The target is the PrcB C-terminal domain from Salegentibacter.

Target sequence: MKTITENISRGLLIVLSLLFFSSCSEDDLNAEEIYFESIARHYLTTGEGFAELQLVIRDRESWEELLAQLNSVNDQTKYFSRTEFNFSEEILLVVIDKFRPNGGHSIAVSTLLEKDGEIIALITKPQQGNPTTMVMQPYHIITIEKTNKNIGFIKEYK

Starting minibinder: QSILTTQEIKVKTFKGKIKKYEVTNDFLLDEDITLESFEKKRKRGLKIFEEIIEEMDKKEAEKQ

Co-folded model of the target and the binder:
């Protein structure tokens, strides 16, 4: 199975309308912050062919495939703090924003939380554009300690 | 090996505003996975997303 989203995440869009009016009576929300190392927060300019996506990279082959696509137009690795990873000890999380027709956009994993044995990455878009003619597709790559826990991503619609 | 699923969640905030979230899970598959056990994992993951979102909204409301 490919871990890339287009083959399995077939757009299974489940709209759950969940109306919370009361404090669900639970004061016991256990979420602990997890350390991560930021590898690169930058942007693609055009032609690399990415859709908006979130990925977990767990092996060298998957990393090399992603890296080849990232570098297909410009050398992105000059913006990375490092390019070598030991996938027996660490994994990568990758978030790529949609294509933006103007500059001044960014995307970030702002926080990783662990709750009930699952790891959850919070995605934010701290900069939301300026009136420029620059095109861009922001991304953020981070590394965390290798884990067999499920990994999730939360992104707020604007 | 894993499966990525993407889902939309709508939540009413403490201030009554409806917010929409896109949530994505990367589920590691083991050799004992069944349709039933996968659905249980998926539903558990949705509950965890909802709890985190509620906590974030609660903290934001407390700062206002």
């Amino acid at each position: 199975m490919k871990t890339i989203t287009e083959n399995i995440s077939r757009g299974l869009l489940i709209v759950l309308s969940l109306l919370f009016f009361s404090s669900c009576s639970e004061d016991d929300l256990n979420a602990e912050e997890i350390y991560f190392e930021s590898i690169a927060r930058h942007y693609l300019t055009t032609g690399e062919g990415f859709a908006e996506l979130q990925l977990v990279i767990r092996d060298r082959e998957s990393w090399e495939e992603l890296l080849a696509q990232l570098n297909s137009v410009n050398d992105q690795t000059k913006y990375f703090s490092r390019t070598e990873f030991n996938f027996s000890e660490e994994i990568l999380l990758v978030v790529i924003d949609k294509f933006r027709p103007n500059g001044g956009h960014s995307i970030a994993v702002s926080t990783l939380l662990e709750k009930d044995g699952e790891i959850i990455a919070l995605i934010t878009k701290p900069q939301q554009g300026n009136p420029t003619t620059m095109v861009m597709q922001p991304y953020h790559i981070i590394t965390i300690e290798k884990t067999n826990k499920n990994i999730g991503f939360i992104k707020e619609y604007k | 090996q894993s499966i990525l699923t993407t889902q939309e969640i709508k939540v009413k905030t403490f201030k009554g505003k409806i917010k929409k979230y896109e949530v994505t899970n990367d589920f590691l598959l083991d050799e004992d996975i069944t349709l039933e056990s996968f659905e249980k994992k998926r539903k558990r993951g949705l509950k965890i997303f909802e709890e985190i979102i509620e906590e974030m909204d609660k903290k934001e409301a407390e700062k206002q």

Every structure and outcome here is a computed prediction, with no experiment to confirm it.

## Variant 1

Q: In the binder, Phe27 grazes target Asn150, and helical Glu51 forms a salt bridge with target Lys115. True or false: Phe27 to Tyr with Glu51 to Pro changes binding very little.

A: False; predicted binding deteriorates sharply. Tyr27 packs against Asn150, but the bridge disappears and the binder shifts. Proline probably also distorts the helix. The starting design remains the parent sequence, the best so far.

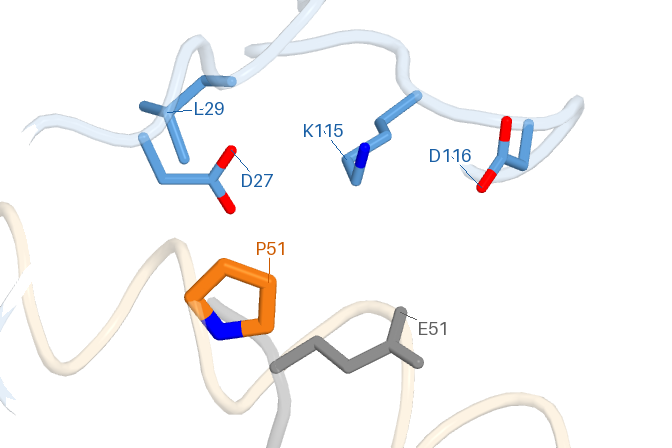
Glu51 to Pro near target Lys115 and Asp116, with the old side chain gray, the new one orange and target residues blue. The close-ups each come from a single predicted structure, whose polar contacts are dashed; the text counts only contacts that most of the models share.

## Variant 2

Q: Binder Phe49 and Ile52 both rest on target Ile120 and Ile154, while Glu50 brushes target Leu16. Are Phe49 to Gln, Glu50 to Gln and Ile52 to Glu beneficial together?

A: No, they are predicted to be highly detrimental. The model cannot place this variant reliably, probably because polar groups suit that hydrophobic patch poorly.

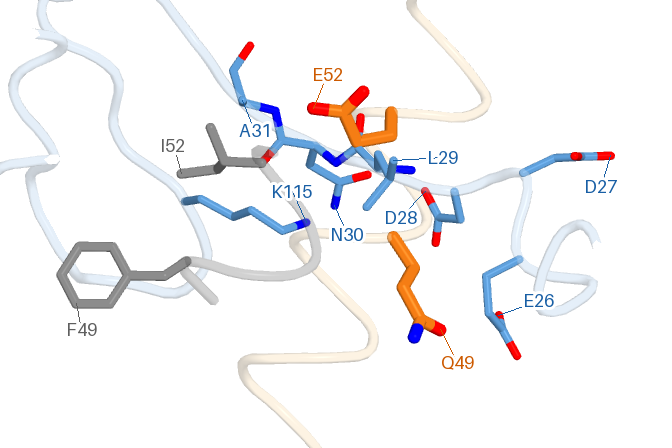
Phe49 to Gln and Ile52 to Glu, overlaid on the parent's pose near target Leu29 and Lys115.

## Variant 3

Q: Binder Val23 shares target Ile154 with Phe49. Does Val23 to Leu with Phe49 to His outperform the parent sequence?

A: No, it underperforms badly in the prediction, and its placement is again uncertain. Histidine keeps a ring but adds polarity, suggesting that position 49 needs hydrophobicity, though Leu23 may share the blame.

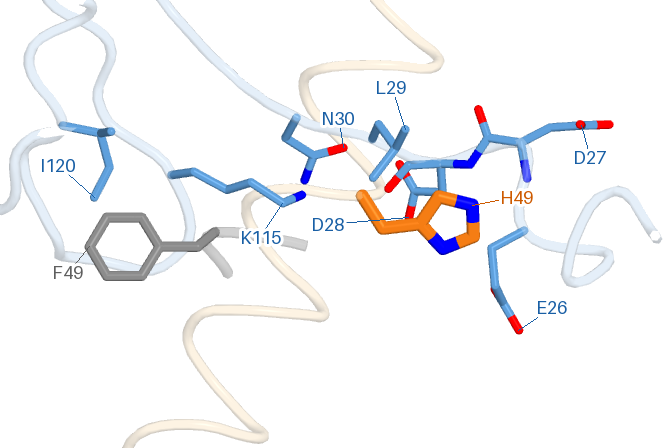
Phe49 to His, overlaid on the parent's pose near target Lys115 and Ile120.

## Variant 4

Q: Binder Glu8 touches target Tyr157, while Glu22 and Asp26 form salt bridges with target Lys155 and Arg58, respectively. True or false: combining Glu8 to Asp, Glu22 to Asp and Asp26 to Asn matters little.

A: False; modelled binding deteriorates greatly. The binder shifts, and although Asp22 keeps its contacts, the shorter Asp8 hardly reaches Tyr157. Neutral Asn26 offers Arg58 a hydrogen bond in place of the bridge. Either loss could contribute.

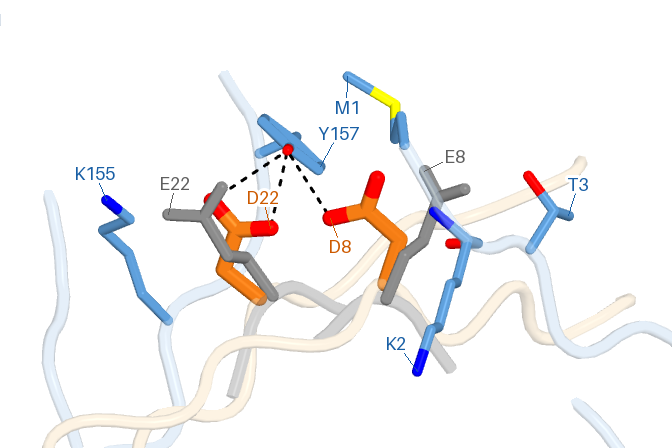
Glu22 to Asp and Glu8 to Asp near target Lys155 and Tyr157.

## Variant 5

Q: Binder Leu4 skims target Ser9, Gln54 and Leu55, and Glu51 pairs with target Lys115. Can Leu4 to Phe with Glu51 to Leu be considered beneficial?

A: No, the computed effect is detrimental. Phe4 packs on Leu55 and Leu51 still touches Lys115, but the pose moves and binder Ile48 leaves target Asp116 and Ile120. Losing the charge pair is a plausible cost, as with proline.

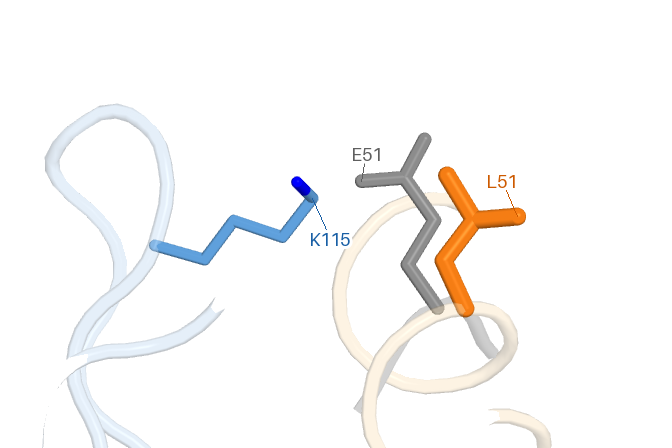
Glu51 to Leu beside target Lys115.

## Variant 6

Q: Binder Ile3 has no lasting target contact, while Glu8 leans on target Tyr157. Does Ile3 to Ala with Glu8 to Asn beat the parent sequence?

A: No, it is predicted to underperform. Asn8 loses Tyr157 as the binder shifts. Like aspartate, asparagine may be too short and polar to cover the ring.

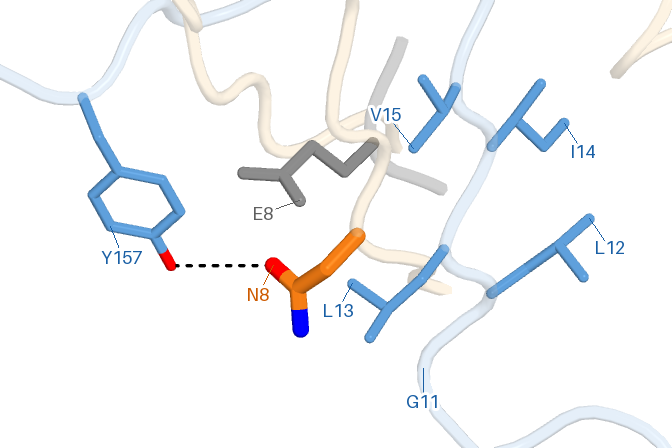
Glu8 to Asn, with target Ile14, Val15 and Tyr157.

## Variant 7

Q: Binder Val11 makes no consistent target contact, and Ile53 packs against target Ile154. True or false: Val11 to Leu with Ile53 to Phe changes binding very little.

A: True, by prediction. Leu11 stays uninvolved, while Phe53 meets target Ile14 and Val15 in a shifted pose. One hydrophobic contact seems to replace another, and the parent sequence stays.

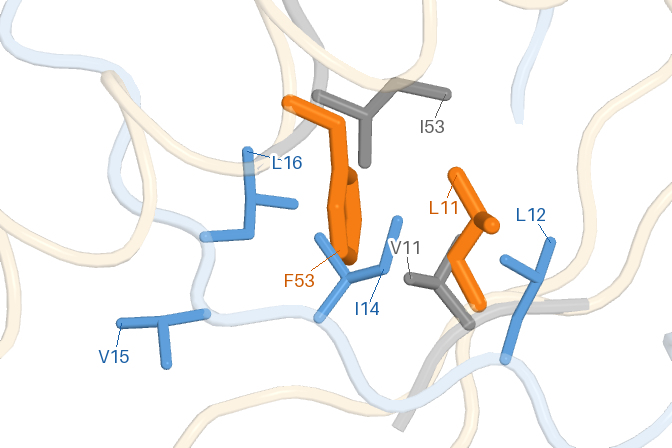
Ile53 to Phe and Val11 to Leu, with target Ile14 and Val15.

## Variant 8

Q: Binder Tyr21 covers target Ile154 and Glu156, Glu22 pairs with target Lys155, and Ile48 nestles among target Lys115, Asp116, Glu118 and Ile120. Are Tyr21 to Lys, Glu22 to Asp and Ile48 to Asp beneficial together?

A: No, they are predicted to be severely detrimental, and no dependable complex emerges. Two packing side chains become charged, and Asp48 would probably be repelled by the target's nearby acids.

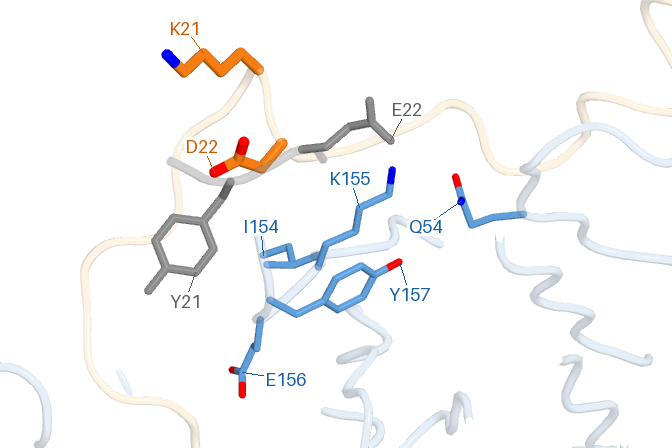
Glu22 to Asp and Tyr21 to Lys near target Ile154, Lys155 and Glu156.

## Variant 9

Q: Binder Glu8 contacts target Tyr157, and Phe27 only grazes target Asn150. Does Glu8 to Ile with Phe27 to Ile outperform the parent sequence?

A: Yes, in the prediction, and this becomes the parent sequence. Ile8 packs on Tyr157 and Ile27 on Asn150, and in the adjusted pose binder Leu28 gains a backbone hydrogen bond to Asn150. Isoleucine favors strands and offers a nonpolar surface, which could help at either position.

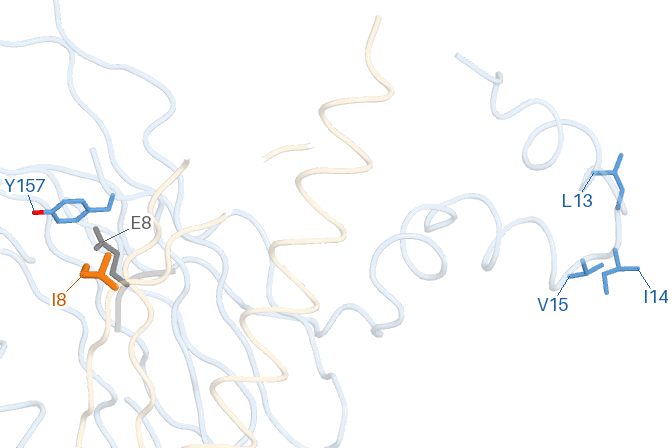
Glu8 to Ile, with target Ile14, Val15 and Tyr157.

## Variant 10

Q: Binder Thr24 hydrogen-bonds to target Gln54 and the backbone of target Phe153, while Ile53 touches target Ile154. True or false: Thr24 to Ile with Ile53 to Leu has little effect.

A: True; modelled binding is about level, so neither is kept. Ile24 packs on Gln54 and retains the backbone bond, and Leu53 still meets Ile154. The threonine hydroxyl appears dispensable.

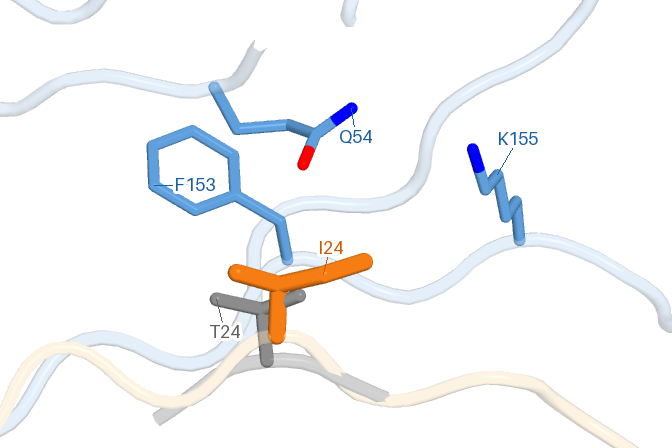
Thr24 to Ile near target Gln54 and Phe153.

## Variant 11

Q: Binder Gly45 brushes target Glu118, Ile52 sits among target Leu113, Lys115, Ile120 and Ile154, and Lys59 touches target Asp28 and Leu29. Are Gly45 to Asn, Ile52 to Leu and Lys59 to Tyr beneficial together?

A: No, they are predicted to be detrimental. Asn45 hydrogen-bonds to Glu118, but Leu52 swaps Ile154 for Leu29, Tyr59 scarcely touches Asp28, and binder Glu51 loses its bridge. The helix may be seated less well.

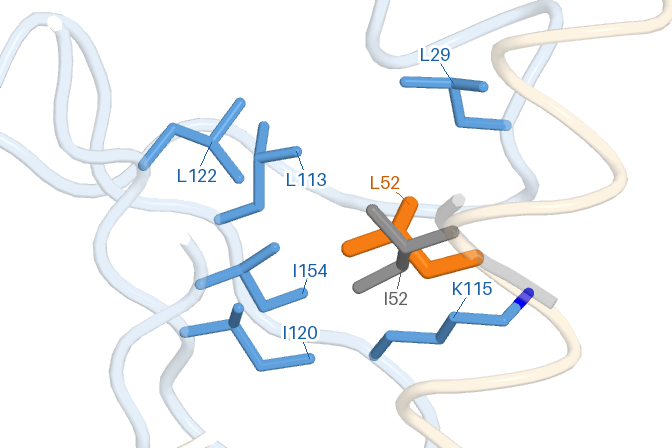
Ile52 to Leu among target Leu29, Leu113, Ile120 and Ile154.

## Variant 12

Q: Binder Lys19 now barely reaches target Glu156, which Tyr21 packs against. Does Lys19 to Leu with Tyr21 to Ala outperform the parent sequence?

A: No, computed binding is weaker. Both new residues touch target Tyr157, but binder Ile8 and Lys20 lose their hold on it, including a backbone hydrogen bond. Removing the large ring may unsettle this end of the strand.

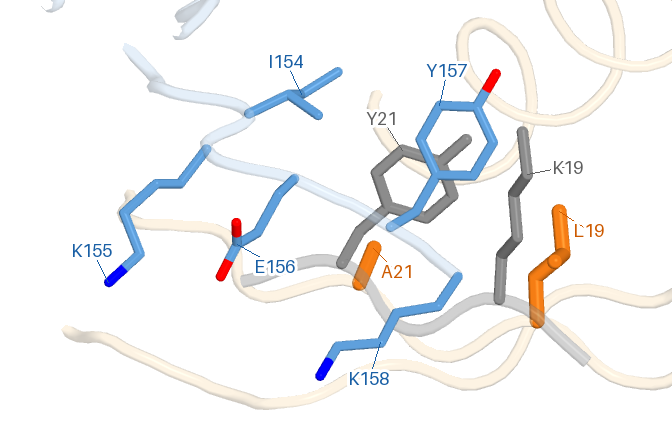
Tyr21 to Ala and Lys19 to Leu near target Glu156, Tyr157 and Lys158.

## Variant 13

Q: Binder Lys20 packs on target Tyr157 and bonds to its backbone, while Asn25 lightly touches target Glu118 and Asn150 through Gly152. True or false: Lys20 to His with Asn25 to Gln changes little.

A: False; predicted binding improves, giving a new parent sequence. His20 keeps both interactions, and Gln25 only skims target Ile151 and Gly152. A ring may suit Tyr157, but the contacts do not explain the gain.

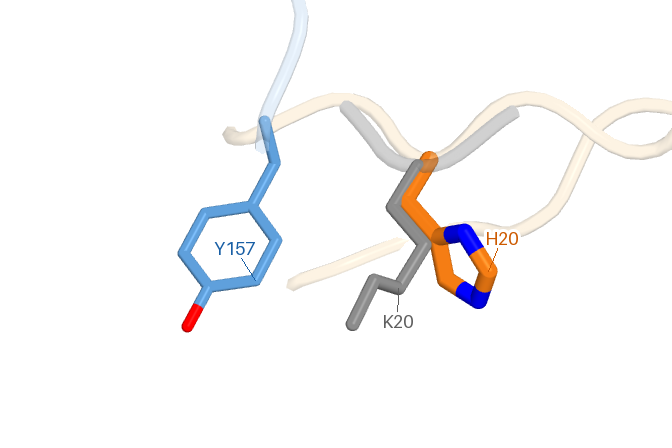
Lys20 to His beside target Tyr157.

## Variant 14

Q: Binder Asp26 forms a salt bridge with target Arg58, and Met56 rests on target Leu122. Can Asp26 to Leu with Met56 to Trp be considered beneficial?

A: No, the modelled effect is detrimental. Trp56 additionally reaches target Thr111 and Leu113, and Leu26 keeps its backbone bond to target Ile151, but the bridge is gone. As with Asn26, the missing negative charge is a likely cost.

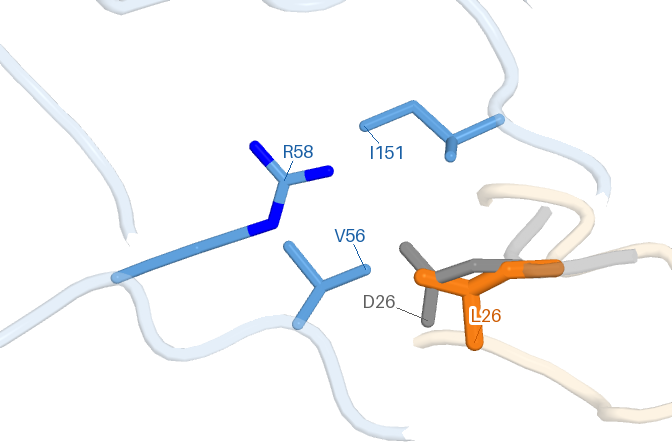
Asp26 to Leu near target Val56, Arg58 and Ile151.

## Variant 15

Q: Binder Ile33 has no regular target contact, Phe49 covers target Ile120, Gly152 and Ile154, and Glu55 touches target Leu29. Does combining Ile33 to Glu, Phe49 to Met and Glu55 to Met outperform the parent sequence?

A: Yes, it is predicted to bind better and becomes the parent sequence. Met49 covers the same patch, Met55 grazes target Leu113, and Glu33 stays clear. The pose shifts, and binder Ile48 and Ile52 regain Ile120 and Ile154, respectively. A flexible yet hydrophobic Met49 may let the helix settle, though its effect is not isolated.

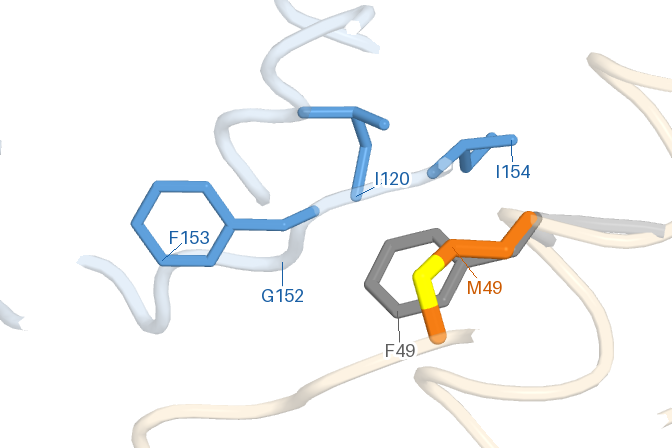
Phe49 to Met against target Ile120, Gly152 and Ile154.

## Variant 16

Q: Binder Glu22 pairs with target Lys155 but lies near the like-charged target Glu52, while Glu39 has no stable target partner. True or false: Glu22 to Tyr with Glu39 to Lys changes little.

A: True, according to the prediction, so the parent sequence stands. Tyr22 packs on Lys155 and keeps the backbone bond, while Lys39 remains uninvolved. Relief from repulsion may offset the lost bridge.

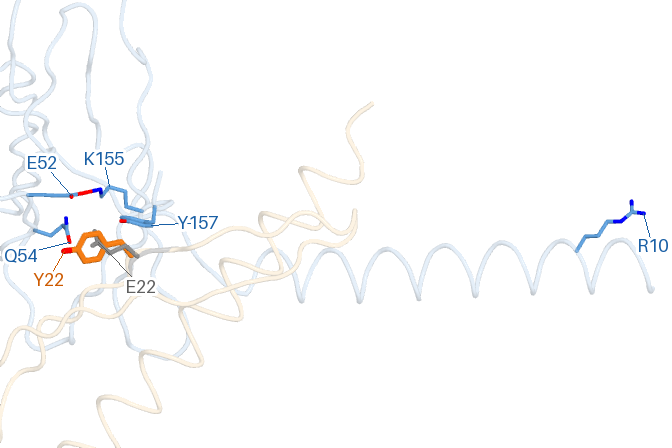
Glu22 to Tyr near target Glu52 and Lys155.

## Variant 17

Q: Binder Lys10, Arg42 and Glu54 make no persistent target contacts. Are Lys10 to Gln, Arg42 to Lys and Glu54 to Ile beneficial together?

A: No, they are predicted to be inconsequential and are not kept. The replacements also stay off the interface, which probably explains why.

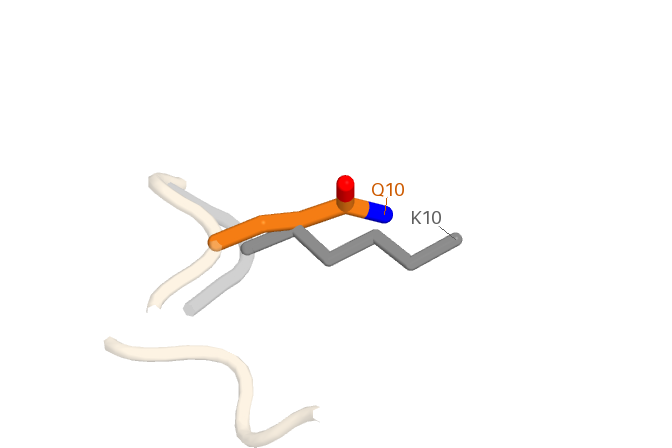
Lys10 to Gln, with no target residue close enough to draw.

## What the predictions favor

Variant 15 is the best design, with a confidently modelled interface and far better predicted binding than the start. It carries Ile8, His20, Gln25, Ile27, Glu33, Met49 and Met55.

Final sequence: QSILTTQIIKVKTFKGKIKHYEVTQDILLDEDETLESFEKKRKRGLKIMEEIIEMMDKKEAEKQ

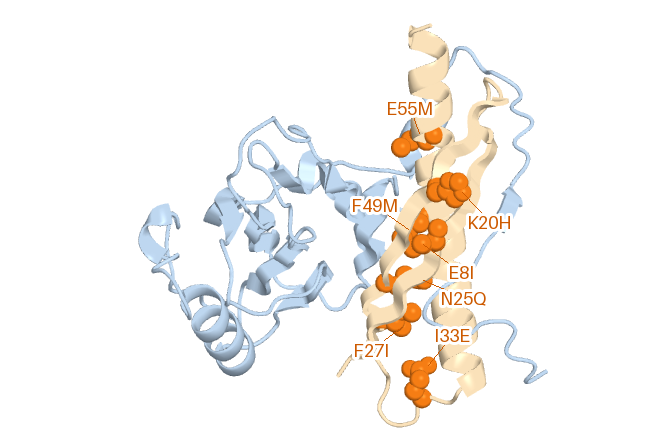
The final complex, with the target pale blue, the binder pale orange and side chains that differ from the start as orange spheres.

The predictions favor a binder strand whose positions 20, 22, 24 and 26 pair backbone to backbone with target Tyr157, Lys155, Phe153 and Ile151. Side chains at 22 and 24 have some latitude. The best design sets Ile8 and His20 against Tyr157, and the large Tyr21 ring over target Ile154 and Glu156.

On the binder helix, they favor hydrophobic side chains at 48, 49, 52 and 53, covering the patch around target Ile120 and Ile154. Acids at binder positions 26 and 51 appear worth keeping opposite target Arg58 and Lys115.

Since every variant combines substitutions, these preferences are inferences. The predictions argue against polar residues on the hydrophobic patch, short polar side chains at binder position 8, proline within the helix, and neutralizing either of those two acids.